Substitutions in a minibinder against a glutaredoxin domain-containing protein

The target was a glutaredoxin domain-containing protein from Suillineae.

Target sequence, possibly a single domain of the protein: MDSKQIQEFVDNSLKDNGLVVFIRTSPSCYFCQQALRFLRQYPELHGKSIDLSETGEQQAIISYLGSLPGSAPTFPRVFANKELIGGYSDLESLGVSGIKAIIQKV

Starting binder sequence: MALHRNYSEREMRRVARRVERRALRLGLPGQALMHILEAIFGPAMERRNELWLNRLQDRYIRALAAQ

Computed backbone of the complex, before any changes:
């Protein structure tokens, strides 16, 4: 994919989903697994996980994510209502109520 | 149970490095290392130290592969 296609992939994922979690599974990522467990526990959040290891474009997507405001090149990367909210610890700290409040802002 | 307490970042990092070295000697997978640390630290593992622990896991996986 070229850089425009990478941007569109990420931007559309954020546009189409209130809660998005970028993960990797190669190499293994413990906190990515914890974030996936969180999404499974609270299906009412309708969270979308995107495994960069499966895209074949992992480095390009990481580079684009790193260009976004307030971002760091860590996994998992959690977005709610198109805004970076952090990693797994931020999902846990906000909880279902906090995440719903962010997703439901118009 | 006495397995979870409030660990400072410095205390957590010191303990985690000792566990890492033992796990490496035993050849444990990186996920097993992280589960052991979760058992020791409980909730503290997930707060404030997520970035450092991710870096530790990455370094461990590379070190294990080099053996």
């Amino acid at each position: 994919m070229d850089s425009k296609q990478i941007q569109e992939f990420v931007d559309n994922s954020l546009k189409d989903n209130g809660l998005v979690v970028f993960i990797r599974t190669s190499p293994s990522c413990y906190f990515c697994q914890q974030a996936l467990r969180f999404l499974r526990q609270y299906p009412e959040l309708h969270g979308k996980s995107i495994d960069l290891s499966e895209t074949g474009e992992q480095q390009a997507i990481i580079s684009y994510l790193g260009s976004l405001p307030g971002s760091a090149p860590t996994f998992p990367r959690v977005f709610a209502n198109k805004e970076l909210i952090g990693g797994y610890s931020d999902l846990e700290s906000l909880g279902v109520s906090g995440i719903k409040a962010i997703i439901q802002k118009v | 149970m006495a397995l979870h307490r409030n660990y400072s970042e410095r205390e957590m990092r010191r303990v985690a490095r000792r566990v890492e070295r033992r796990a490496l000697r035993l050849g444990l997978p990186g996920q097993a290392l992280m589960h052991i640390l979760e058992a020791i630290f409980g909730p503290a593992m997930e707060r404030r130290n997520e970035l450092w622990l991710n870096r530790l896991q990455d370094r461990y996986i590379r070190a294990l592969a080099a053996q």

All structures were computed, and every effect on binding was estimated from them without experimental testing.

Trial 1. The model indicated that L51N, in the binder's third helix, weakened the interface with the target. The substitution exchanged a hydrophobic leucine for a polar amide of similar size. Neither the starting design nor the variant could be placed reliably on the target, so no particular contact explained the result, although a loss of nonpolar surface was one possibility. The starting sequence remained the working design.

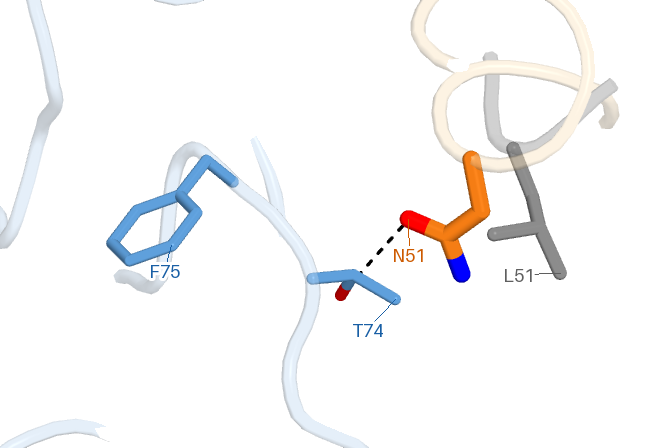
Binder substitution L51N is shown with target T74 and F75, with the old side chain in gray, the new one in orange and target residues in blue. Dashes in these pictures mark polar contacts in a single prediction; the text counts only contacts that most of the models share.

Trial 2. What E50T did, in the prediction, was reduce binding. A long, negatively charged side chain in the third helix gave way to a short, neutral one that branches next to the backbone. The binding geometry was uncertain before and after, which left the effects of reach, charge and shape unresolved. The working design kept E50.

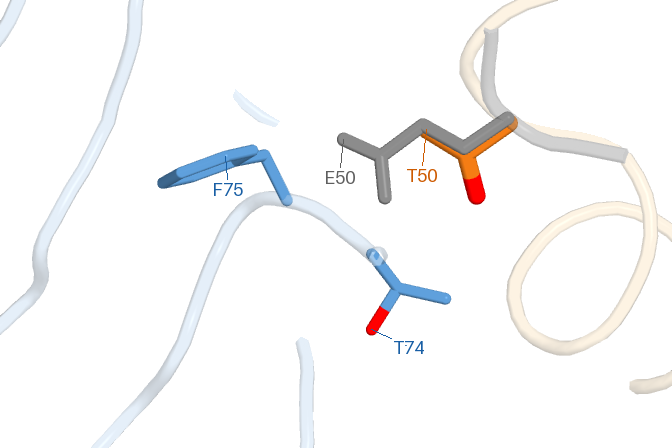
E50T is shown with target T74 and F75, with the old binder laid onto the new pose.

Trial 3. Once N54V was in the sequence, affinity was predicted to be lower. Asparagine can both donate and accept hydrogen bonds, whereas the valine side chain can do neither. That difference may have mattered at this third-helix position, but neither version had a dependable pose in which to check the idea. The substitution was dropped.

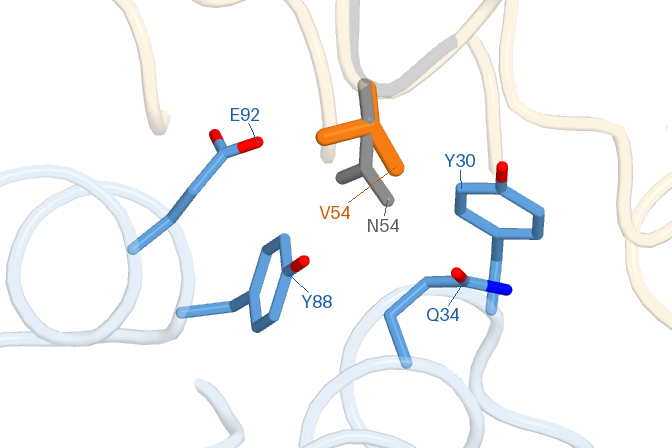
N54V is shown with target Y30, Q34, Y88 and E92, with the old binder superimposed on the new pose.

Trial 4. Here R47S was examined, and computed binding was essentially unaffected by it. Serine removed a positive charge and most of a long side chain from the third helix. The binder's position on the target stayed unsettled, so contacts could not show why such a large chemical change made so little difference. The working design retained R47.

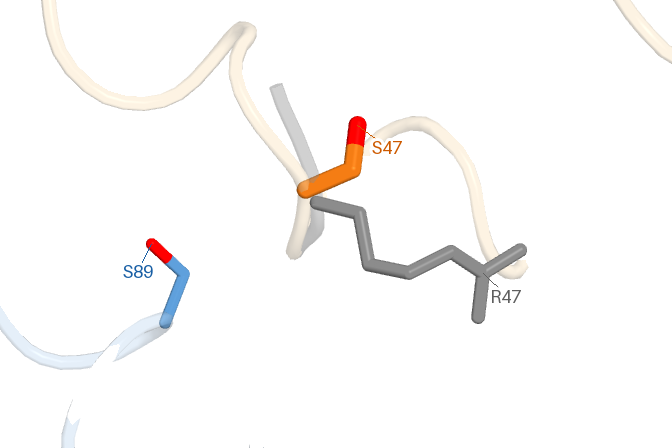
R47S is shown in close-up with target S89.

Trial 5. With M34K on the binder, predicted affinity decreased relative to the working design. This position lay in the second helix. Methionine and lysine are both long and flexible, but lysine ends in a charge that is costly to remove from water. Such a penalty was only a conjecture, since neither sequence docked convincingly. M34 stayed.

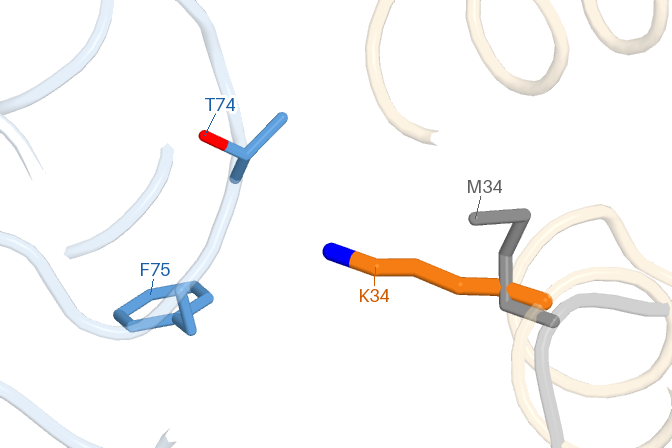
M34K is shown with target T74 and F75, with the old binder overlaid on the new pose.

Trial 6. According to the model, M34H weakened the interface. Histidine put a rigid, polar ring at the same second-helix position, and again there was no trustworthy pose for either version. Taken with the lysine result, this suggested that position 34 was better served by a flexible, nonpolar side chain. The working design was still the starting sequence.

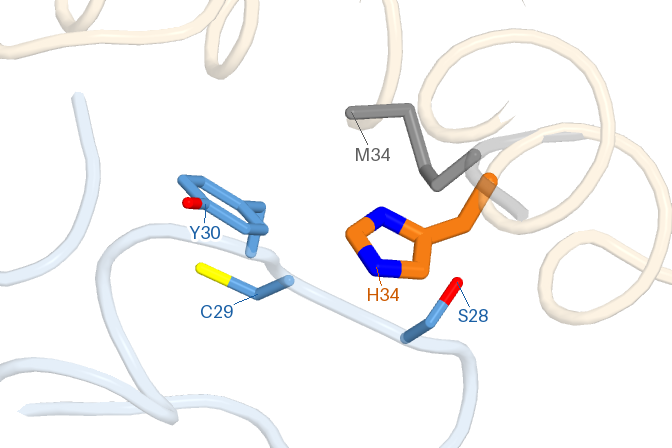
M34H is shown with target S28, C29 and Y30, with the old binder laid onto the new pose.

Trial 7. The effect of Q31M was to boost predicted binding. With glutamine at this second-helix position the binder had no well-defined placement; with methionine it had one, in which M31 lay against target S28 and Y30. Methionine has roughly the reach of glutamine without the water-seeking amide, and it probably made a better partner for the tyrosine ring. Q31M entered the working design.

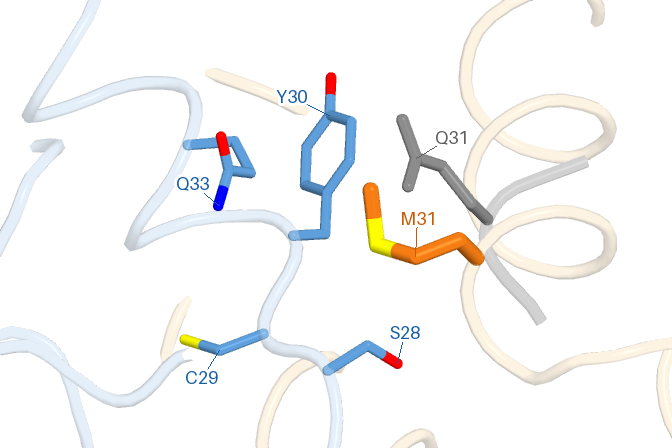
Q31M is shown with target S28, C29, Y30 and Q33.

Trial 8. Once E50I was introduced, expected affinity was far lower. In the working design, binder E50 rested against target F31, G87 and Y88, and formed hydrogen bonds to the backbone of Y88 and S89 and to the S89 side chain. With isoleucine, the complex could no longer be modeled with confidence. Backbone amides and a serine hydroxyl are good partners for a carboxylate, so a shorter, branched hydrocarbon plausibly suited neither the chemistry nor the shape of this site. E50 was retained.

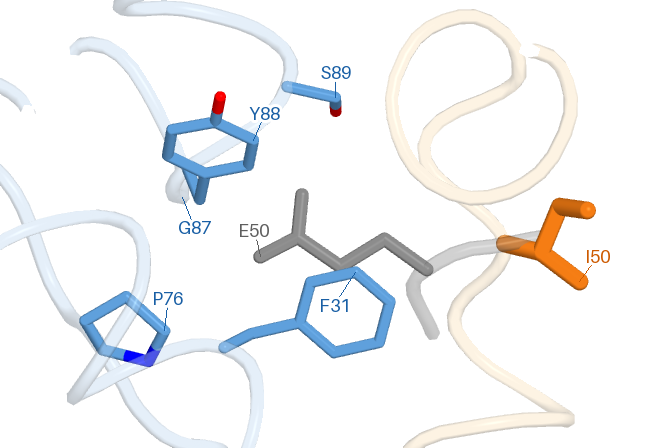
E50I is shown with target F31, P76, G87, Y88 and S89, with the variant laid onto the earlier design's pose.

Trial 9. For the variant carrying I61Q, computed affinity increased relative to the working design. I61, late in the third helix, had packed against target P27. Q61 instead formed a hydrogen bond to the backbone of S28 in the same target loop, while binder Q57 lost a hydrogen bond to S28. Loops often leave backbone polar groups available, which may explain why a long amide side chain was favored despite that loss. I61Q was carried forward alongside Q31M.

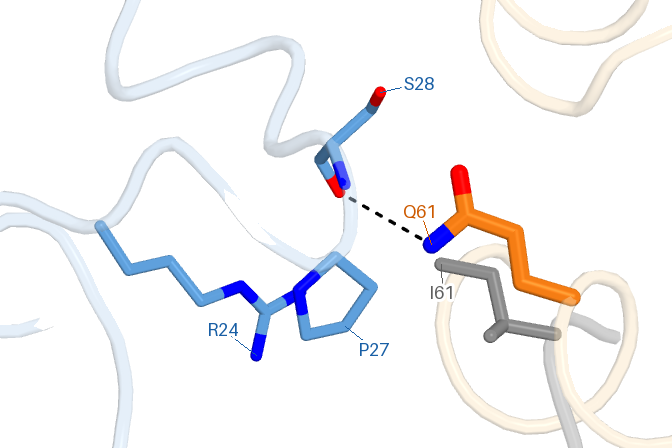
I61Q is shown with target R24, P27 and S28.

Trial 10. Here E50I was examined in the design that now contained Q61, and predicted binding was greatly diminished by it. Binder E50 had the same packing with target F31, G87 and Y88 and the same hydrogen bonds to Y88 and S89, and the isoleucine variant again lacked a reliable pose. The gain at position 61 apparently could not compensate for losing this glutamate. The working design did not change.

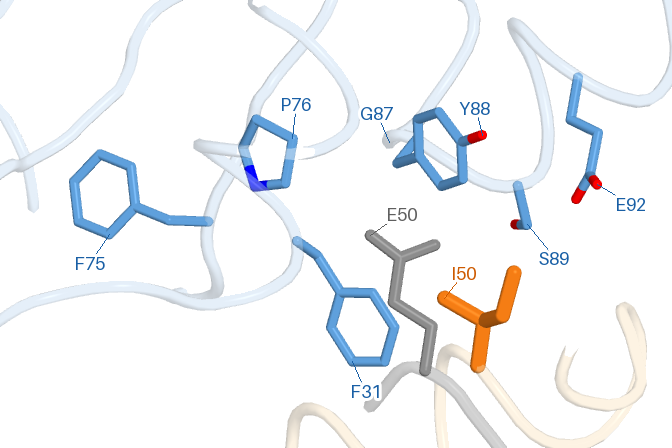
E50I is shown with target F31, F75, P76, G87, Y88, S89 and E92.

Trial 11. With D58E on the binder, modeled affinity roughly matched that of the working design. D58, in the third helix, formed a salt bridge with target R24. The longer glutamate preserved the bridge and also packed against the arginine. A flexible arginine on a loop could presumably accommodate either acid, and the extra contact brought no clear advantage. D58 was kept.

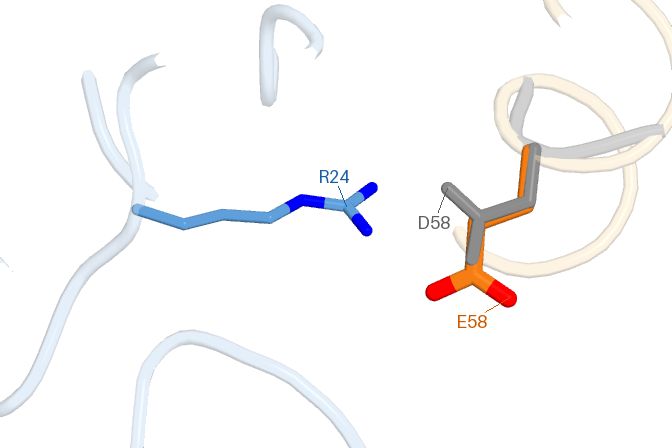
D58E is shown in close-up with target R24.

Trial 12. The model indicated that Q61D weakened the interface. Binder Q61 had reached the backbone of target S28 with a hydrogen bond, whereas D61 only grazed that residue. Aspartate is shorter by a methylene group and, when charged, cannot donate a hydrogen bond. Together with the isoleucine comparison, this suggested that the position called for both reach and a suitable polar group. Q61 remained in place.

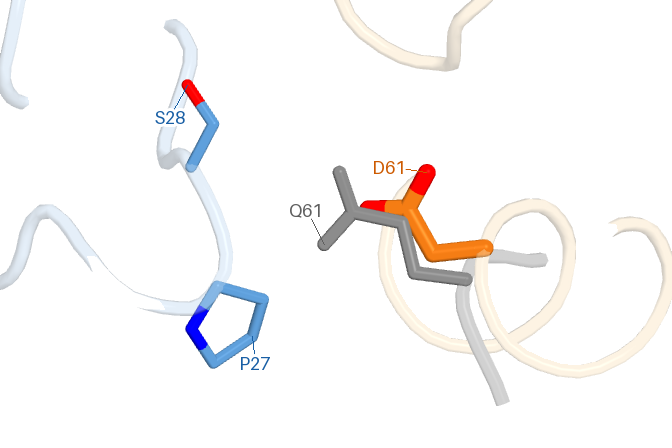
Q61D is shown with target P27 and S28.

Trial 13. What E50D did was sharply reduce predicted binding. Aspartate kept the charge, the packing against target F31 and Y88, and the hydrogen bonds to Y88 and S89, while its remaining packing shifted from G87 to S89. So small a difference in contacts did not explain so large a drop. One possibility was that the shorter side chain could reach its partners only by straining the fit of the helix. The working design kept its glutamate.

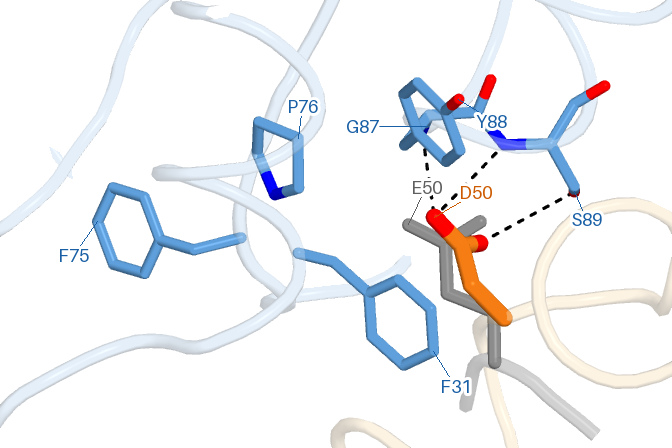
E50D is shown with target F31, F75, P76, G87, Y88 and S89.

Trial 14. Once E46M was in the sequence, computed affinity was higher. E46, early in the third helix, had touched target Y88 and made a backbone hydrogen bond to S89, but it also sat near the like charge of target E92. M46 lay against target Y30 and F31 instead. Binder R47 gained contact with target Y88 and E92, while binder M45 lost its contact with Y30. Relief of repulsion, packing against aromatic rings and the new R47 contacts could all have contributed, and this trial did not separate them. E46M joined the working design.

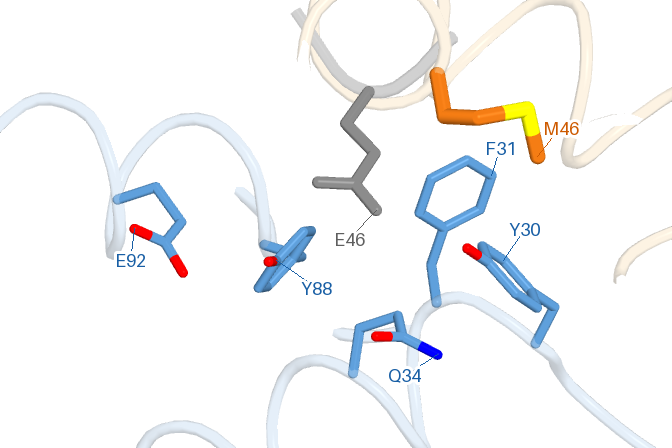
E46M is shown with target Y30, F31, Q34, Y88 and E92.

Trial 15. Here H35Q was examined, and predicted binding was largely unaffected by it. H35, in the second helix, had leaned on target Y30, whereas Q35 made no consistent contact with the target. Elsewhere, binder Q57 gained a hydrogen bond to target S28. Either the histidine contact contributed little, or the new bond offset its loss. The substitution was not carried forward.

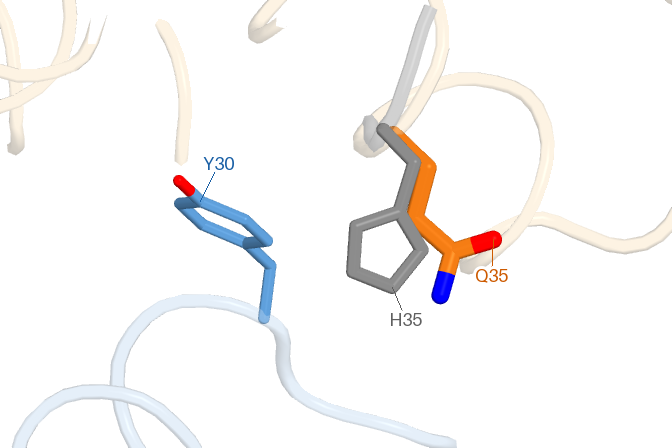
H35Q is shown in close-up with target Y30.

Trial 16. For the E50L variant, expected affinity decreased steeply relative to the working design. Where binder E50 had nestled against target F31, G87 and Y88 and bonded to Y88 and S89, leucine left the binder without a dependable placement. Leucine is well suited to helices and lacks the branch beside the backbone found in isoleucine and threonine, so that branching alone was unlikely to explain the earlier losses. The site seemed to require both the length and the carboxylate of glutamate, and E50 stayed.

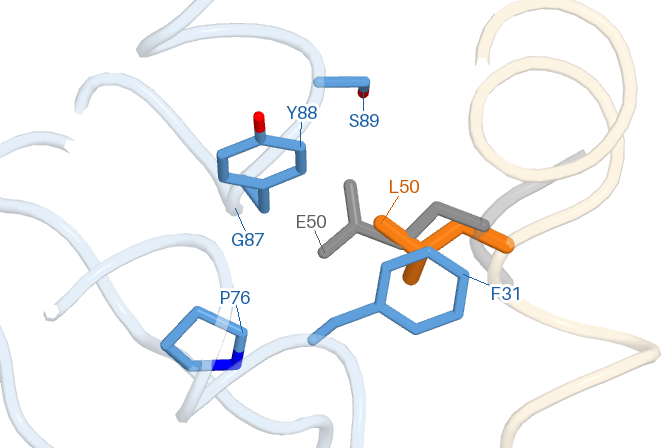
E50L is shown with target F31, P76, G87, Y88 and S89.

The best design overall was the one from trial 14, carrying Q31M, E46M and I61Q. It was predicted to bind far better than the starting design, and its interface was modeled with confidence.

Final binder sequence: MALHRNYSEREMRRVARRVERRALRLGLPGMALMHILEAIFGPAMMRRNELWLNRLQDRYQRALAAQ

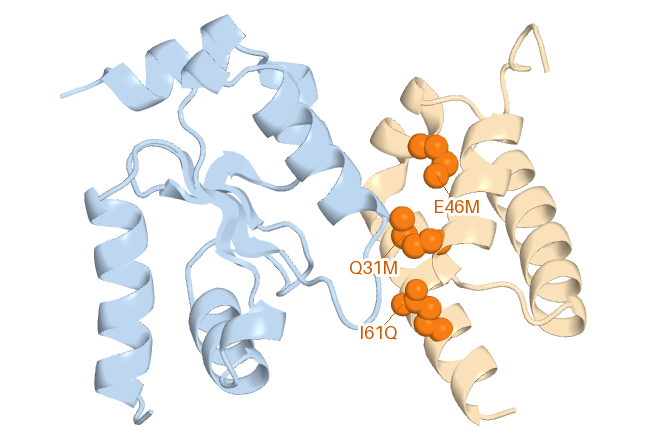
The whole final complex is shown with the target in pale blue, the binder in pale orange and the side chains that differ from the start as orange spheres.

Above all, the predictions favored glutamate at binder position 50, packed against target F31, G87 and Y88 and hydrogen-bonded to Y88 and S89. Around the target's aromatic pair, Y30 and F31, they favored flexible nonpolar side chains: methionine at binder positions 31 and 34 against Y30, and at 46 against both residues. Along the neighboring target loop they favored polar partners, with glutamine at 61 reaching the S28 backbone and either aspartate or glutamate at 58 pairing with R24.

Leucine at 51 and asparagine at 54 were each preferred to the one alternative tried. In the final model, L51 touched target T74, while N54 lay against target F31 and bonded to the F75 backbone. Binder E38, L53 and Q57 also contacted the target, within its stretch from S28 to F31, but were never varied. Positions 35 and 47 each tolerated a substitution, although 47 was tested only before the binder had a settled pose.

The predictions argued most strongly against shortening E50 to aspartate or making it hydrophobic, and threonine there was also unfavorable. They further disfavored polar or charged residues in place of the interface methionines, including an acid at 46 near target E92, and either isoleucine or aspartate at 61.